# Mutations at the interface between an antibody Fv and an Icd-like protein

The target was the host cell division inhibitor Icd-like protein of Enterobacterales, possibly a single domain of it: MTTKNDITQTTTVYYWLFLAVSRTDAPKLPHRKAVIAANEQAARKLLSDKFILFFAGRLPVLEVTHA

The starting Fv, numbered sequentially along each chain, was: VH: EVQLVQSGAEVKKPGESLKISCKGSGYTSANDEFGWVRQMPGKGLEWMGIIHPEGNVKRYSPSFQGQVTISADKSITTAYLQWSSLKASDTAMYYCARFDILEVEETIHWGQGTLVTVSS VL: DIVMTQTPLSSPVTLGQPASISCRSSQSLVDILGFSLLYWLQQRPGQPPRLLIYEASNRASGVPDRFSGSGAGTDFTLKISRVEAEDVGVYYCMQDNVRPITFGGGTKVEIK

Computed backbone of the complex, before any changes:
């Protein structure tokens, strides 16, 4: 969690980039996975049941748009 | 197993409003990303925009910004494409697409298309 | 926006002969991990698009091995080693390295 870097306390979300290895499937080659989430922990929660994840980066996504 | 089912064909007149839908099923990911693609008669594919319903994040391709509204209802896994005032030039086939994050290999799922005809 | 240029516009092919489609991007499609985020789609007459190739060279599930993708950076090729009747349609390249997602103009493959 990079709370210092999100000092504005906005609803900004990020594209979280991982190298992902399936826990069950063979061959055990890494795959690119990119997901939108508010923080790395939330992003990992989406994928960690199926994959072993290696953090690779964070890309900004545009601010949350209004309803 | 994964299905995207779009609403039926529409015949409209210029100036009328319209909202078409794309309902997803057969997957367990809460992190859906839905896109809309236009295909004008006899023409290629054009990416219109994307919505991520969980964060209510949406982004339009520049030529579609302000021309349409993309929205979603996460509770029923449905994405929408909406016009406030249709033009004859909006006559086209509209496809929804979903990017699957839980498959080991990348996968894009496509809806069957919704034909929109706008004529006076 | 990244401009995607496809050639040829039309590729009439004798059954059983190869077809080759080129796609060039105005900017590199390589991401920070070294993946080329270039995709090939097939659209058969009257049908929605279908993913054939992801990340320049990986066949999507259920795609026959006569389809292959190659290239990196800005220059990419889709090859069909032996064209079958079911391969008739329009093929598009698509990039998702820099949003907005953009498509090539399409290449019509048809049997002559």
């Amino acid at each position: 969690m990079t709370t210092k870097n999100d000092i504005t306390q906005t609803t900004t979300v990020y594209y979280w980039l991982f190298l992902a290895v399936s826990r069950t499937d063979a061959p055990k080659l890494p795959h690119r996975k990119a997901v939108i989430a508010a923080n790395e922990q939330a992003a990992r929660k989406l994928l960690s049941d199926k994959f072993i994840l290696f953090f690779a980066g964070r890309l900004p996504v545009l601010e949350v748009t209004h309803a | 197993e994964v299905q995207l089912v779009q609403s039926g064909a529409e015949v409209k007149k210029p100036g009328e409003s319209l909202k078409i839908s794309c309902k997803g099923s057969g997957y367990t990911s809460a992190n859906d990303e839905f896109g809309w693609v236009r295909q004008m008669p006899g023409k290629g594919l054009e990416w219109m925009g994307i919505i991520h319903p969980e964060g209510n994040v949406k982004r339009y391709s520049p030529s579609f910004q302000g021309q349409v509204t993309i929205s979603a209802d996460k509770s029923i896994t449905t994405a929408y494409l909406q016009w406030s005032s249709l033009k004859a030039s909006d006559t086209a086939m509209y496809y929804c697409a979903r990017f699957d994050i839980l498959e080991v290999e990348e996968t894009i799922h496509w809806g069957q298309g919704t034909l929109v005809t706008v004529s006076s | 926006d990244i401009v995607m240029t496809q050639t040829p516009l039309s590729s009439p092919v004798t059954l059983g002969q190869p077809a080759s489609i080129s796609c060039r991007s105005s900017q590199s499609l390589v991401d920070i991990l070294g993946f080329s985020l270039l995709y090939w789609l097939q659209q058969r007459p009257g049908q929605p698009p279908r993913l054939l190739i992801y990340e320049a060279s990986n066949r999507a599930s259920g795609v026959p091995d006569r389809f292959s993708g190659s290239g990196a950076g800005t220059d990419f090729t889709l090859k069909i080693s032996r064209v079958e009747a079911e391969d008739v349609g329009v093929y598009y390249c698509m990039q998702d390295n820099v949003r907005p997602i953009t498509f090539g103009g399409g290449t019509k493959v048809e049997i002559k």

Every structure and outcome below came from computation, and none from measurement.

## CDR-H3 and CDR-L1

The first mutant was heavy-chain Leu102Ile + Val104Ile + light-chain Asp31Asn. Heavy-chain Leu102 and Val104 had made backbone hydrogen bonds to target Lys50 and His31, respectively, with the valine also resting against target Asp25, His31 and Phe51. Light-chain Asp31 had formed a salt bridge with target Arg32. The predicted binding call was a large loss, and the starting design remained the current lead. No reliable pose emerged, so the missing charge was only one possible cause.

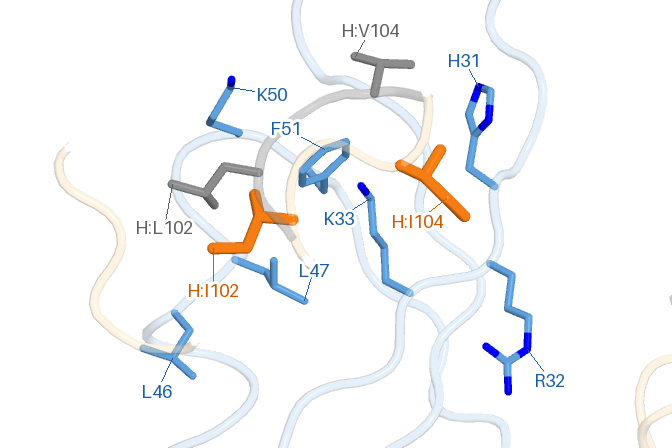
Heavy-chain Leu102Ile + Val104Ile laid onto the earlier pose near target His31, Lys50 and Phe51, with old side chains gray, new ones orange and target residues blue. In every panel, a dashed line is a polar contact in that particular model; some don't hold up in repeat predictions, and the text doesn't count them.

In heavy-chain Ile101Asn + light-chain Leu33Phe, the isoleucine had contacted target Val35 and Leu47 and made a backbone hydrogen bond to Lys33, while the leucine had met target Leu17, Leu19 and Ala56. The computed verdict was roughly neutral for binding, and neither mutation was kept. The asparagine only grazed the target, but the phenylalanine covered target Leu17, Phe18, Leu19 and Phe55, and heavy-chain Glu103 gained a salt bridge to target Lys50. Gains and losses may have cancelled.

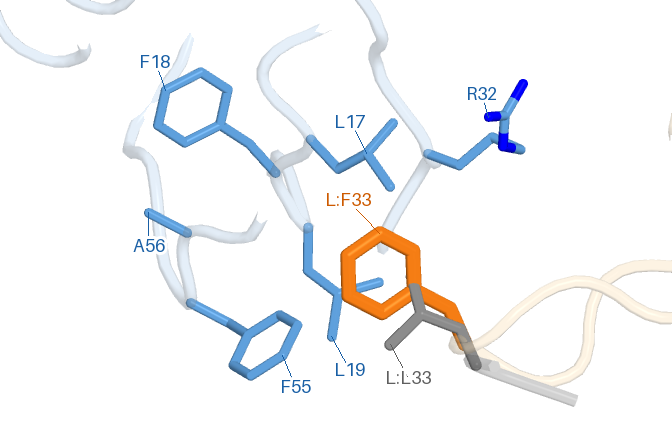
Light-chain Leu33Phe beside target Leu17, Phe18, Leu19 and Phe55.

Heavy-chain Glu106Pro + light-chain Leu37Val replaced a glutamate with no lasting target contact and a leucine lying against target Arg32. The modelled hold on the target was tighter, and this mutant became the current lead. The valine still met Arg32, and the proline found no partner. The pose shifted, however: heavy-chain Glu33 moved its hydrogen bond from target Tyr15 to the Ile36 backbone, and heavy-chain Ile50 reached target Tyr15. Proline may have restrained CDR-H3, although neither mutation was tested alone.

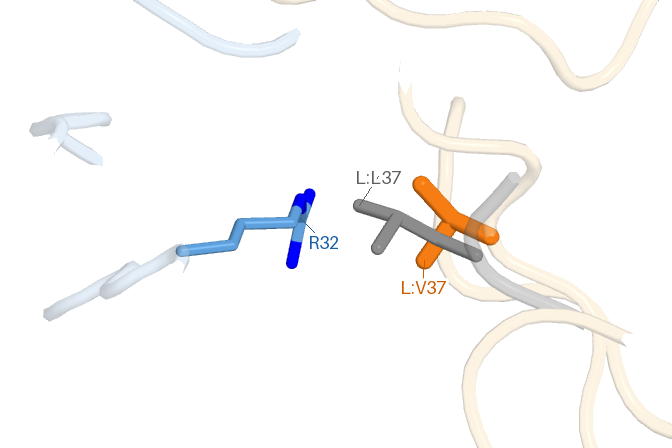
Light-chain Leu37Val beside target Arg32, with the old binder laid onto the new pose.

## The arginines facing target Tyr15

Heavy-chain Arg59Gln + light-chain Ile32Tyr came next. The arginine had lain against target Val13, Tyr15 and Val61 and hydrogen-bonded to the Val13 backbone, and the isoleucine had touched target Leu17 and Phe55. The mutant was predicted to bind less strongly and was set aside. In an altered pose, both new residues made only glancing contact. Glutamine may have lacked the reach of arginine, or tyrosine may have fitted poorly beside target Leu17.

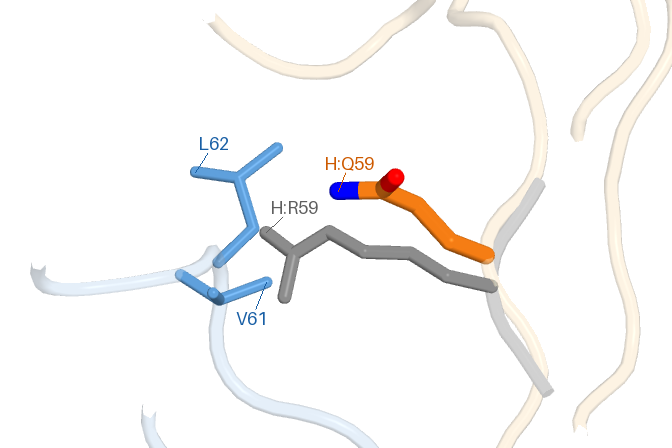
Heavy-chain Arg59Gln near target Val61 and Leu62, with the old binder laid onto the new pose.

In heavy-chain Val104Pro + light-chain Arg99Gln, the valine had contacted target Asp25, His31 and Phe51. The arginine had hydrogen-bonded to target Tyr15, leaned on Tyr15 and Val61, and paired its backbone with target Pro60 and Leu62. The computed call was a loss of binding, leaving the current lead in place. The pose moved, the proline merely brushed the target, and the glutamine held no stable contact. Either loss could have accounted for the result.

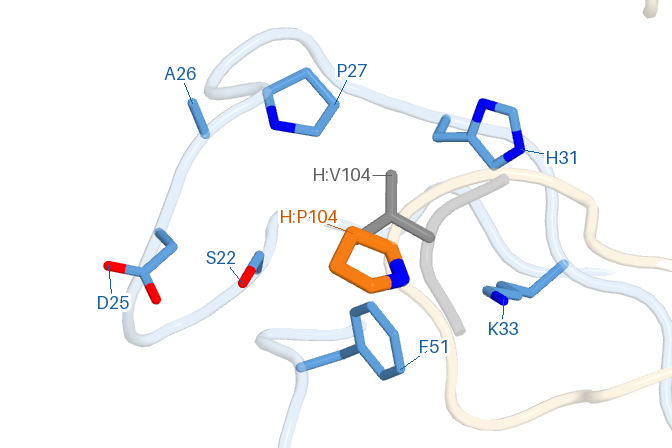
Heavy-chain Val104Pro among target Asp25, His31, Lys33 and Phe51.

## The light-chain surface around target Arg32

Light-chain Asp31Asn + Leu33Phe altered the aspartate that paired with target Arg32 and touched Leu17, and the leucine that met target Leu17, Leu19 and Phe55. The predicted verdict was strongly destabilizing for binding, and the mutant was dropped. It could not be placed with confidence. Because the same phenylalanine had appeared in a roughly neutral mutant, removal of the negative charge was the likelier cause.

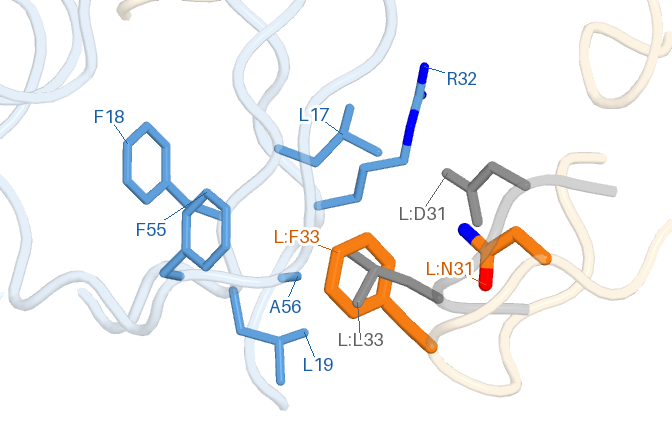
Light-chain Asp31Asn + Leu33Phe near target Leu17, Leu19, Arg32 and Phe55.

Light-chain Val37Tyr + Asn97Trp replaced a valine adjoining target Arg32 and an asparagine at the fringe of target Leu59 and Pro60. The expected hold was much looser, and the current lead stood. No dependable pose was obtained, although two large aromatic side chains could plausibly have crowded the interface.

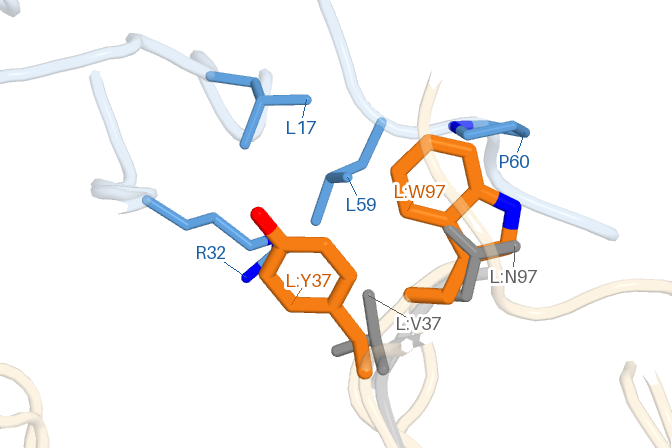
Light-chain Val37Tyr + Asn97Trp laid onto the earlier pose near target Arg32, Leu59 and Pro60.

In light-chain Glu55Asp + Asn97Val, the glutamate had only skimmed target Arg32, as the asparagine had target Leu59 and Pro60. The mutant was predicted to bind far less strongly and was not retained. Its pose was uncertain, and such faint original contacts did not explain so large an effect.

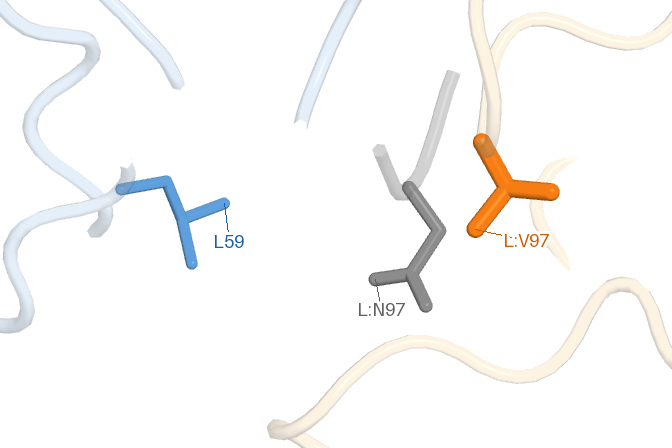
Light-chain Asn97Val beside target Leu59.

## CDR-H2, CDR-H3 and the target strand from Lys33 to Ile36

In heavy-chain Asn56Tyr + Ile101Trp, the asparagine had scarcely reached target Ile7. The isoleucine had made a backbone hydrogen bond to target Lys33 and nestled against Val35, Leu46 and Leu47. The predicted binding call was a loss, and the current lead was unchanged. In a shifted pose, the tyrosine met target Ile36, while the tryptophan kept the backbone bond but lost the hydrophobic contacts. Its ring was perhaps too large for that site.

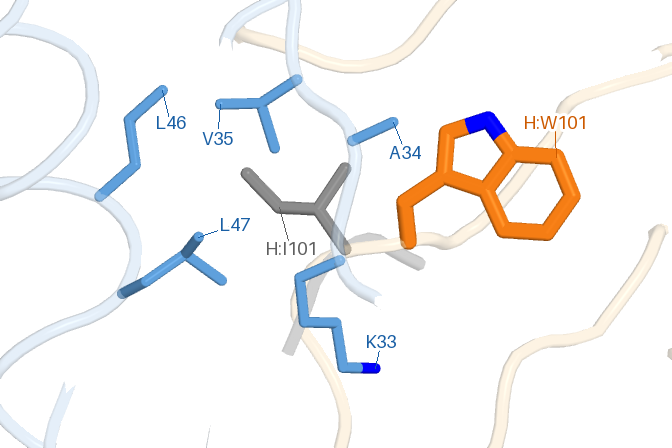
Heavy-chain Ile101Trp near target Lys33, Val35, Leu46 and Leu47.

Heavy-chain Val57Leu + light-chain Phe35Asp changed a valine touching target Val13 and Ile36 and a phenylalanine covering target Leu19 and Arg32. The computed verdict was strongly destabilizing for binding, and the mutant was discarded. No trustworthy pose resulted. Exchanging a ring for a charge beside target Leu19 may have been costly despite the nearby arginine, but the heavy-chain mutation could also have contributed.

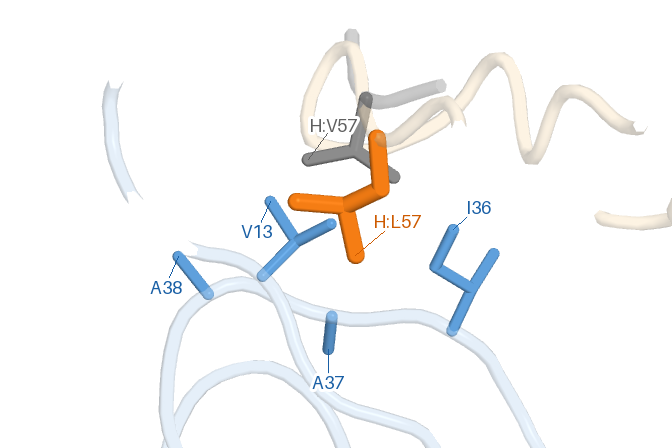
Heavy-chain Val57Leu laid onto the earlier pose near target Val13 and Ile36.

Heavy-chain Gly55Tyr + Ile101Asp replaced a glycine without a steady partner and the isoleucine that contacted target Lys33, Val35, Leu46 and Leu47. The modelled hold was tighter, and this mutant became the current lead. As the pose shifted, the aspartate formed a salt bridge with target Lys33 and a hydrogen bond to the Ala34 backbone. The tyrosine spread over target Thr11, Val13, Ile36 and Ala37, and heavy-chain Glu33 regained its bond to target Tyr15. Well-matched polar contacts may have outweighed the lost hydrophobic ones, though the two mutations were not separated.

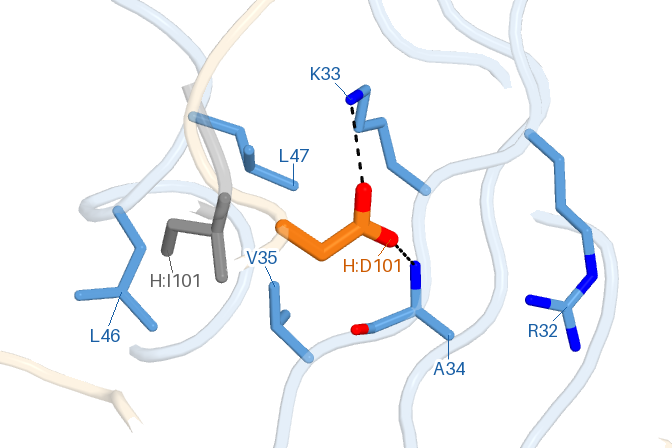
Heavy-chain Ile101Asp near target Lys33, Ala34, Val35 and Leu47.

## Contacts with target Tyr15 and Leu17

In heavy-chain Leu102Val + light-chain Arg99Trp, the leucine had rested on target Leu47 and the arginine had hydrogen-bonded to target Tyr15. The mutant was expected to bind less strongly and was not carried forward. The valine preserved its contact, whereas the tryptophan made none consistently. Together with the earlier glutamine mutant, this suggested that the arginine's bond to Tyr15 mattered.

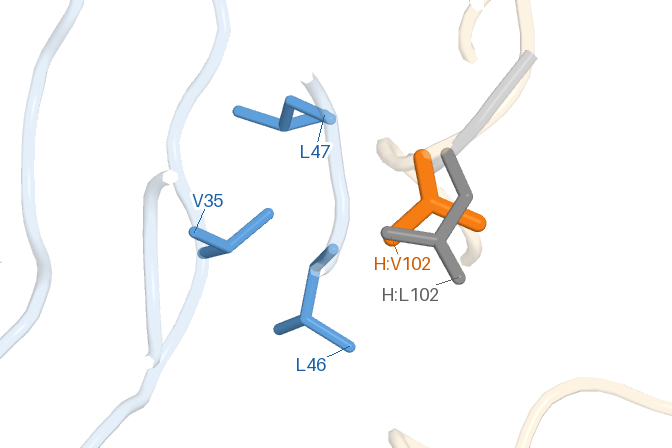
Heavy-chain Leu102Val beside target Val35, Leu46 and Leu47.

Heavy-chain Glu33Asp + light-chain Ile32Lys altered a glutamate that bonded to target Tyr15 and touched Ile36, and an isoleucine lying on target Leu17. The computed binding call was a loss, so the current lead stayed. The shorter acid kept the hydrogen bond but no longer reached Ile36, and the lysine still met Leu17. The reduced reach, or a charge against a hydrophobic side chain, may have been responsible.

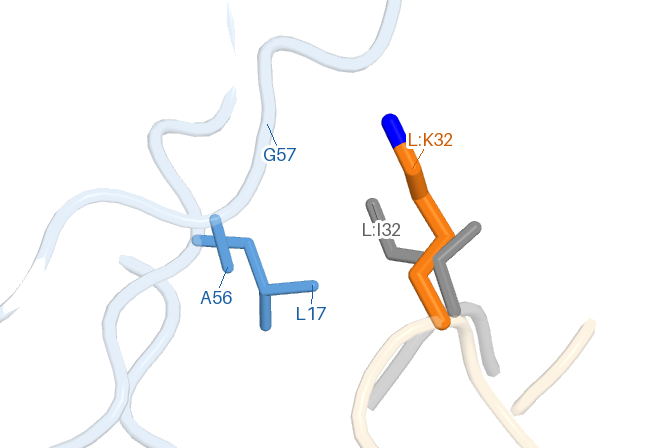
Light-chain Ile32Lys near target Leu17, Ala56 and Gly57.

Light-chain Asp31Asn + Ile32Met + Leu33Val changed, respectively, the salt-bridge partner of target Arg32, a contact with target Leu17, and the leucine spanning target Leu17, Leu19 and Ala56. The predicted verdict was strongly destabilizing for binding, and none of the mutations was kept. The methionine reached target Leu17, Gly57 and Leu59, but the asparagine hardly met Arg32, and the valine touched Arg32 instead of the hydrophobic patch. Losing both the ion pair and the leucine's contacts probably outweighed any gain.

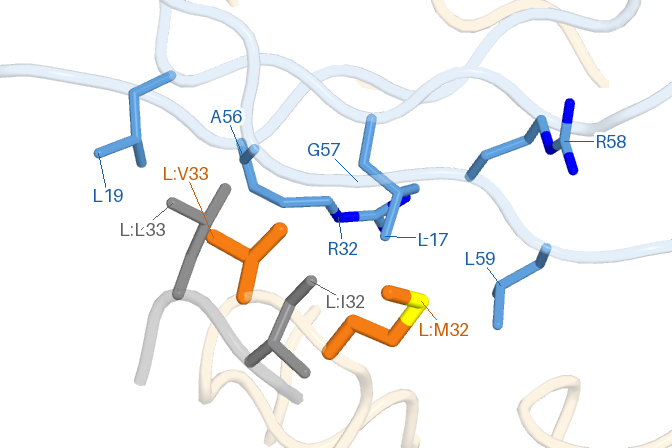
Light-chain Ile32Met + Leu33Val among target Leu17, Leu19, Arg32, Gly57 and Leu59.

## CDR-H2 and the salt bridges

In heavy-chain Tyr55Thr + Asn56Ser + light-chain Val37Leu, the tyrosine had covered target Thr11, Val13, Ile36 and Ala37, the asparagine had lacked a stable partner, and the valine had touched target Arg32. The modelled hold was tighter, and the mutant became the current lead. Neither threonine nor serine engaged the target steadily, the restored leucine still met Arg32, and heavy-chain Val57 gained contacts with target Val13 and Val61. Smaller neighbors may have let that valine settle. The tyrosine's broad contact appeared dispensable in this setting.

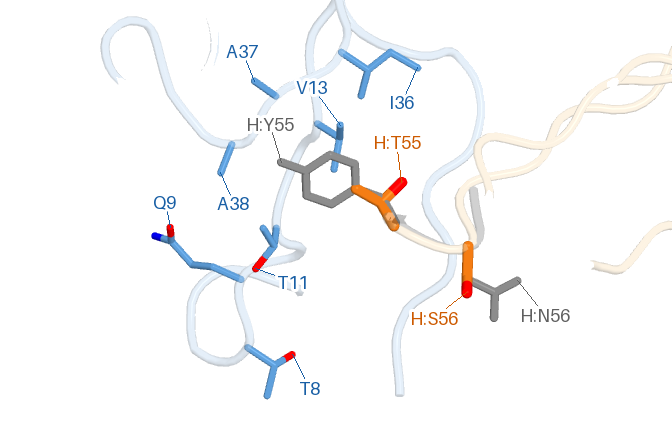
Heavy-chain Tyr55Thr + Asn56Ser near target Thr11, Val13, Ile36 and Ala37.

Heavy-chain Lys58Glu + light-chain Asp31Asn replaced a lysine in marginal contact with target Glu63 and the aspartate paired with target Arg32. The mutant was predicted to bind less strongly and was set aside. The new glutamate had no lasting contact, and the asparagine only grazed target Leu17 and Arg32. Light-chain Glu55 took up a salt bridge with Arg32, which may have partly offset the lost one.

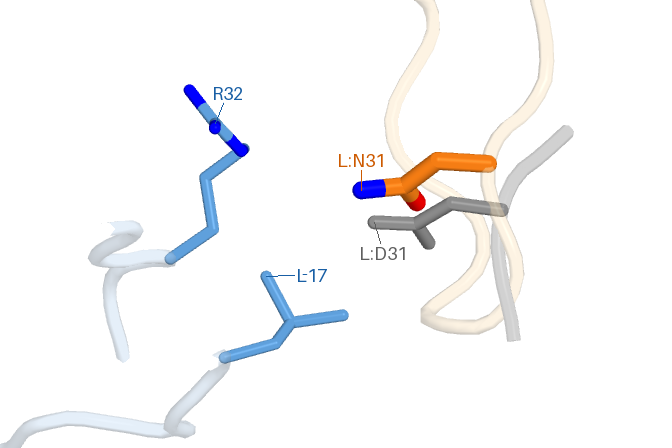
Light-chain Asp31Asn beside target Leu17 and Arg32.

In heavy-chain Asp101His + Glu105Ser + light-chain Asp31Asn, the heavy-chain aspartate had engaged target Lys33 and the Ala34 backbone, the glutamate had brushed Lys33, and the light-chain aspartate had paired with target Arg32. The predicted binding call was a large loss, and the current lead was retained. The histidine made only faint contact with target Lys33 and Ala34, and the other new residues made no steady contact. Leaving two adjacent positive charges without their acidic partners was the likely cause.

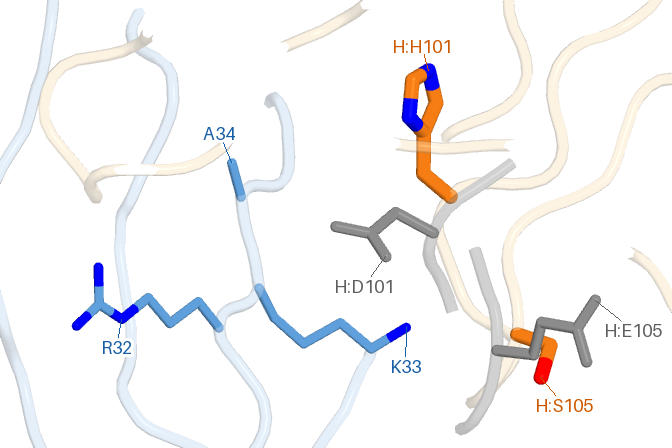
Heavy-chain Asp101His + Glu105Ser near target Arg32, Lys33 and Ala34.

## The interface as a whole

The best design overall carried heavy-chain Gly55Thr + Asn56Ser + Ile101Asp + Glu106Pro, with the light chain back at its starting sequence. It ranked far above the start in predicted binding, and its interface was modelled with moderate confidence.

Its sequence was: VH: EVQLVQSGAEVKKPGESLKISCKGSGYTSANDEFGWVRQMPGKGLEWMGIIHPETSVKRYSPSFQGQVTISADKSITTAYLQWSSLKASDTAMYYCARFDDLEVEPTIHWGQGTLVTVSS VL: DIVMTQTPLSSPVTLGQPASISCRSSQSLVDILGFSLLYWLQQRPGQPPRLLIYEASNRASGVPDRFSGSGAGTDFTLKISRVEAEDVGVYYCMQDNVRPITFGGGTKVEIK

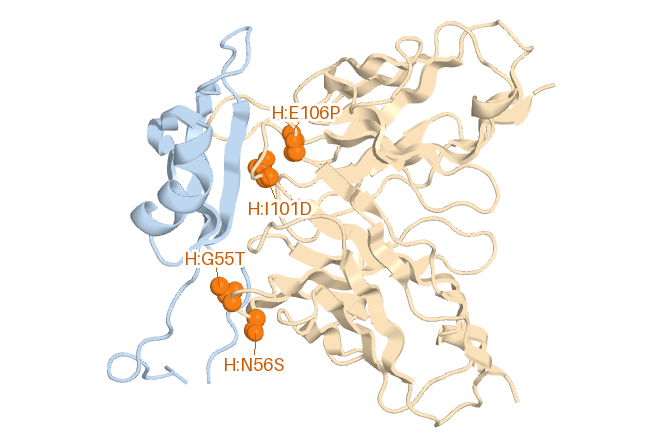
The whole final complex, with the target pale blue, the binder pale orange and side chains that differ from the start as orange spheres.

Because mutations were always combined, preferences at single positions remained inferences. The predictions favored acids facing the target's basic residues: light-chain Asp31 at target Arg32 and heavy-chain Asp101 at target Lys33, alongside the unvaried heavy-chain Glu103 at target Lys50. The case for light-chain Asp31 was the most consistent, since every mutant lacking it fared worse.

They also favored hydrophobic side chains over target Leu17 and Leu19, supplied by light-chain Ile32, Leu33 and Phe35, and aliphatic ones at heavy-chain Leu102 and Val104, facing target Leu47 and Phe51. Target Tyr15 was best served by long hydrogen-bonding side chains, namely heavy-chain Glu33 and Arg59 and light-chain Arg99. Small polar residues sufficed at heavy-chain positions 55 and 56.

The predictions argued against neutralizing the salt-bridging aspartates, replacing the partners of target Tyr15, placing charges at light-chain positions 32 and 35, or introducing bulky aromatics at heavy-chain position 101 and light-chain position 37. They also favored leaving light-chain Asn97 alone, as both replacements accompanied large losses despite its slight contact with the target.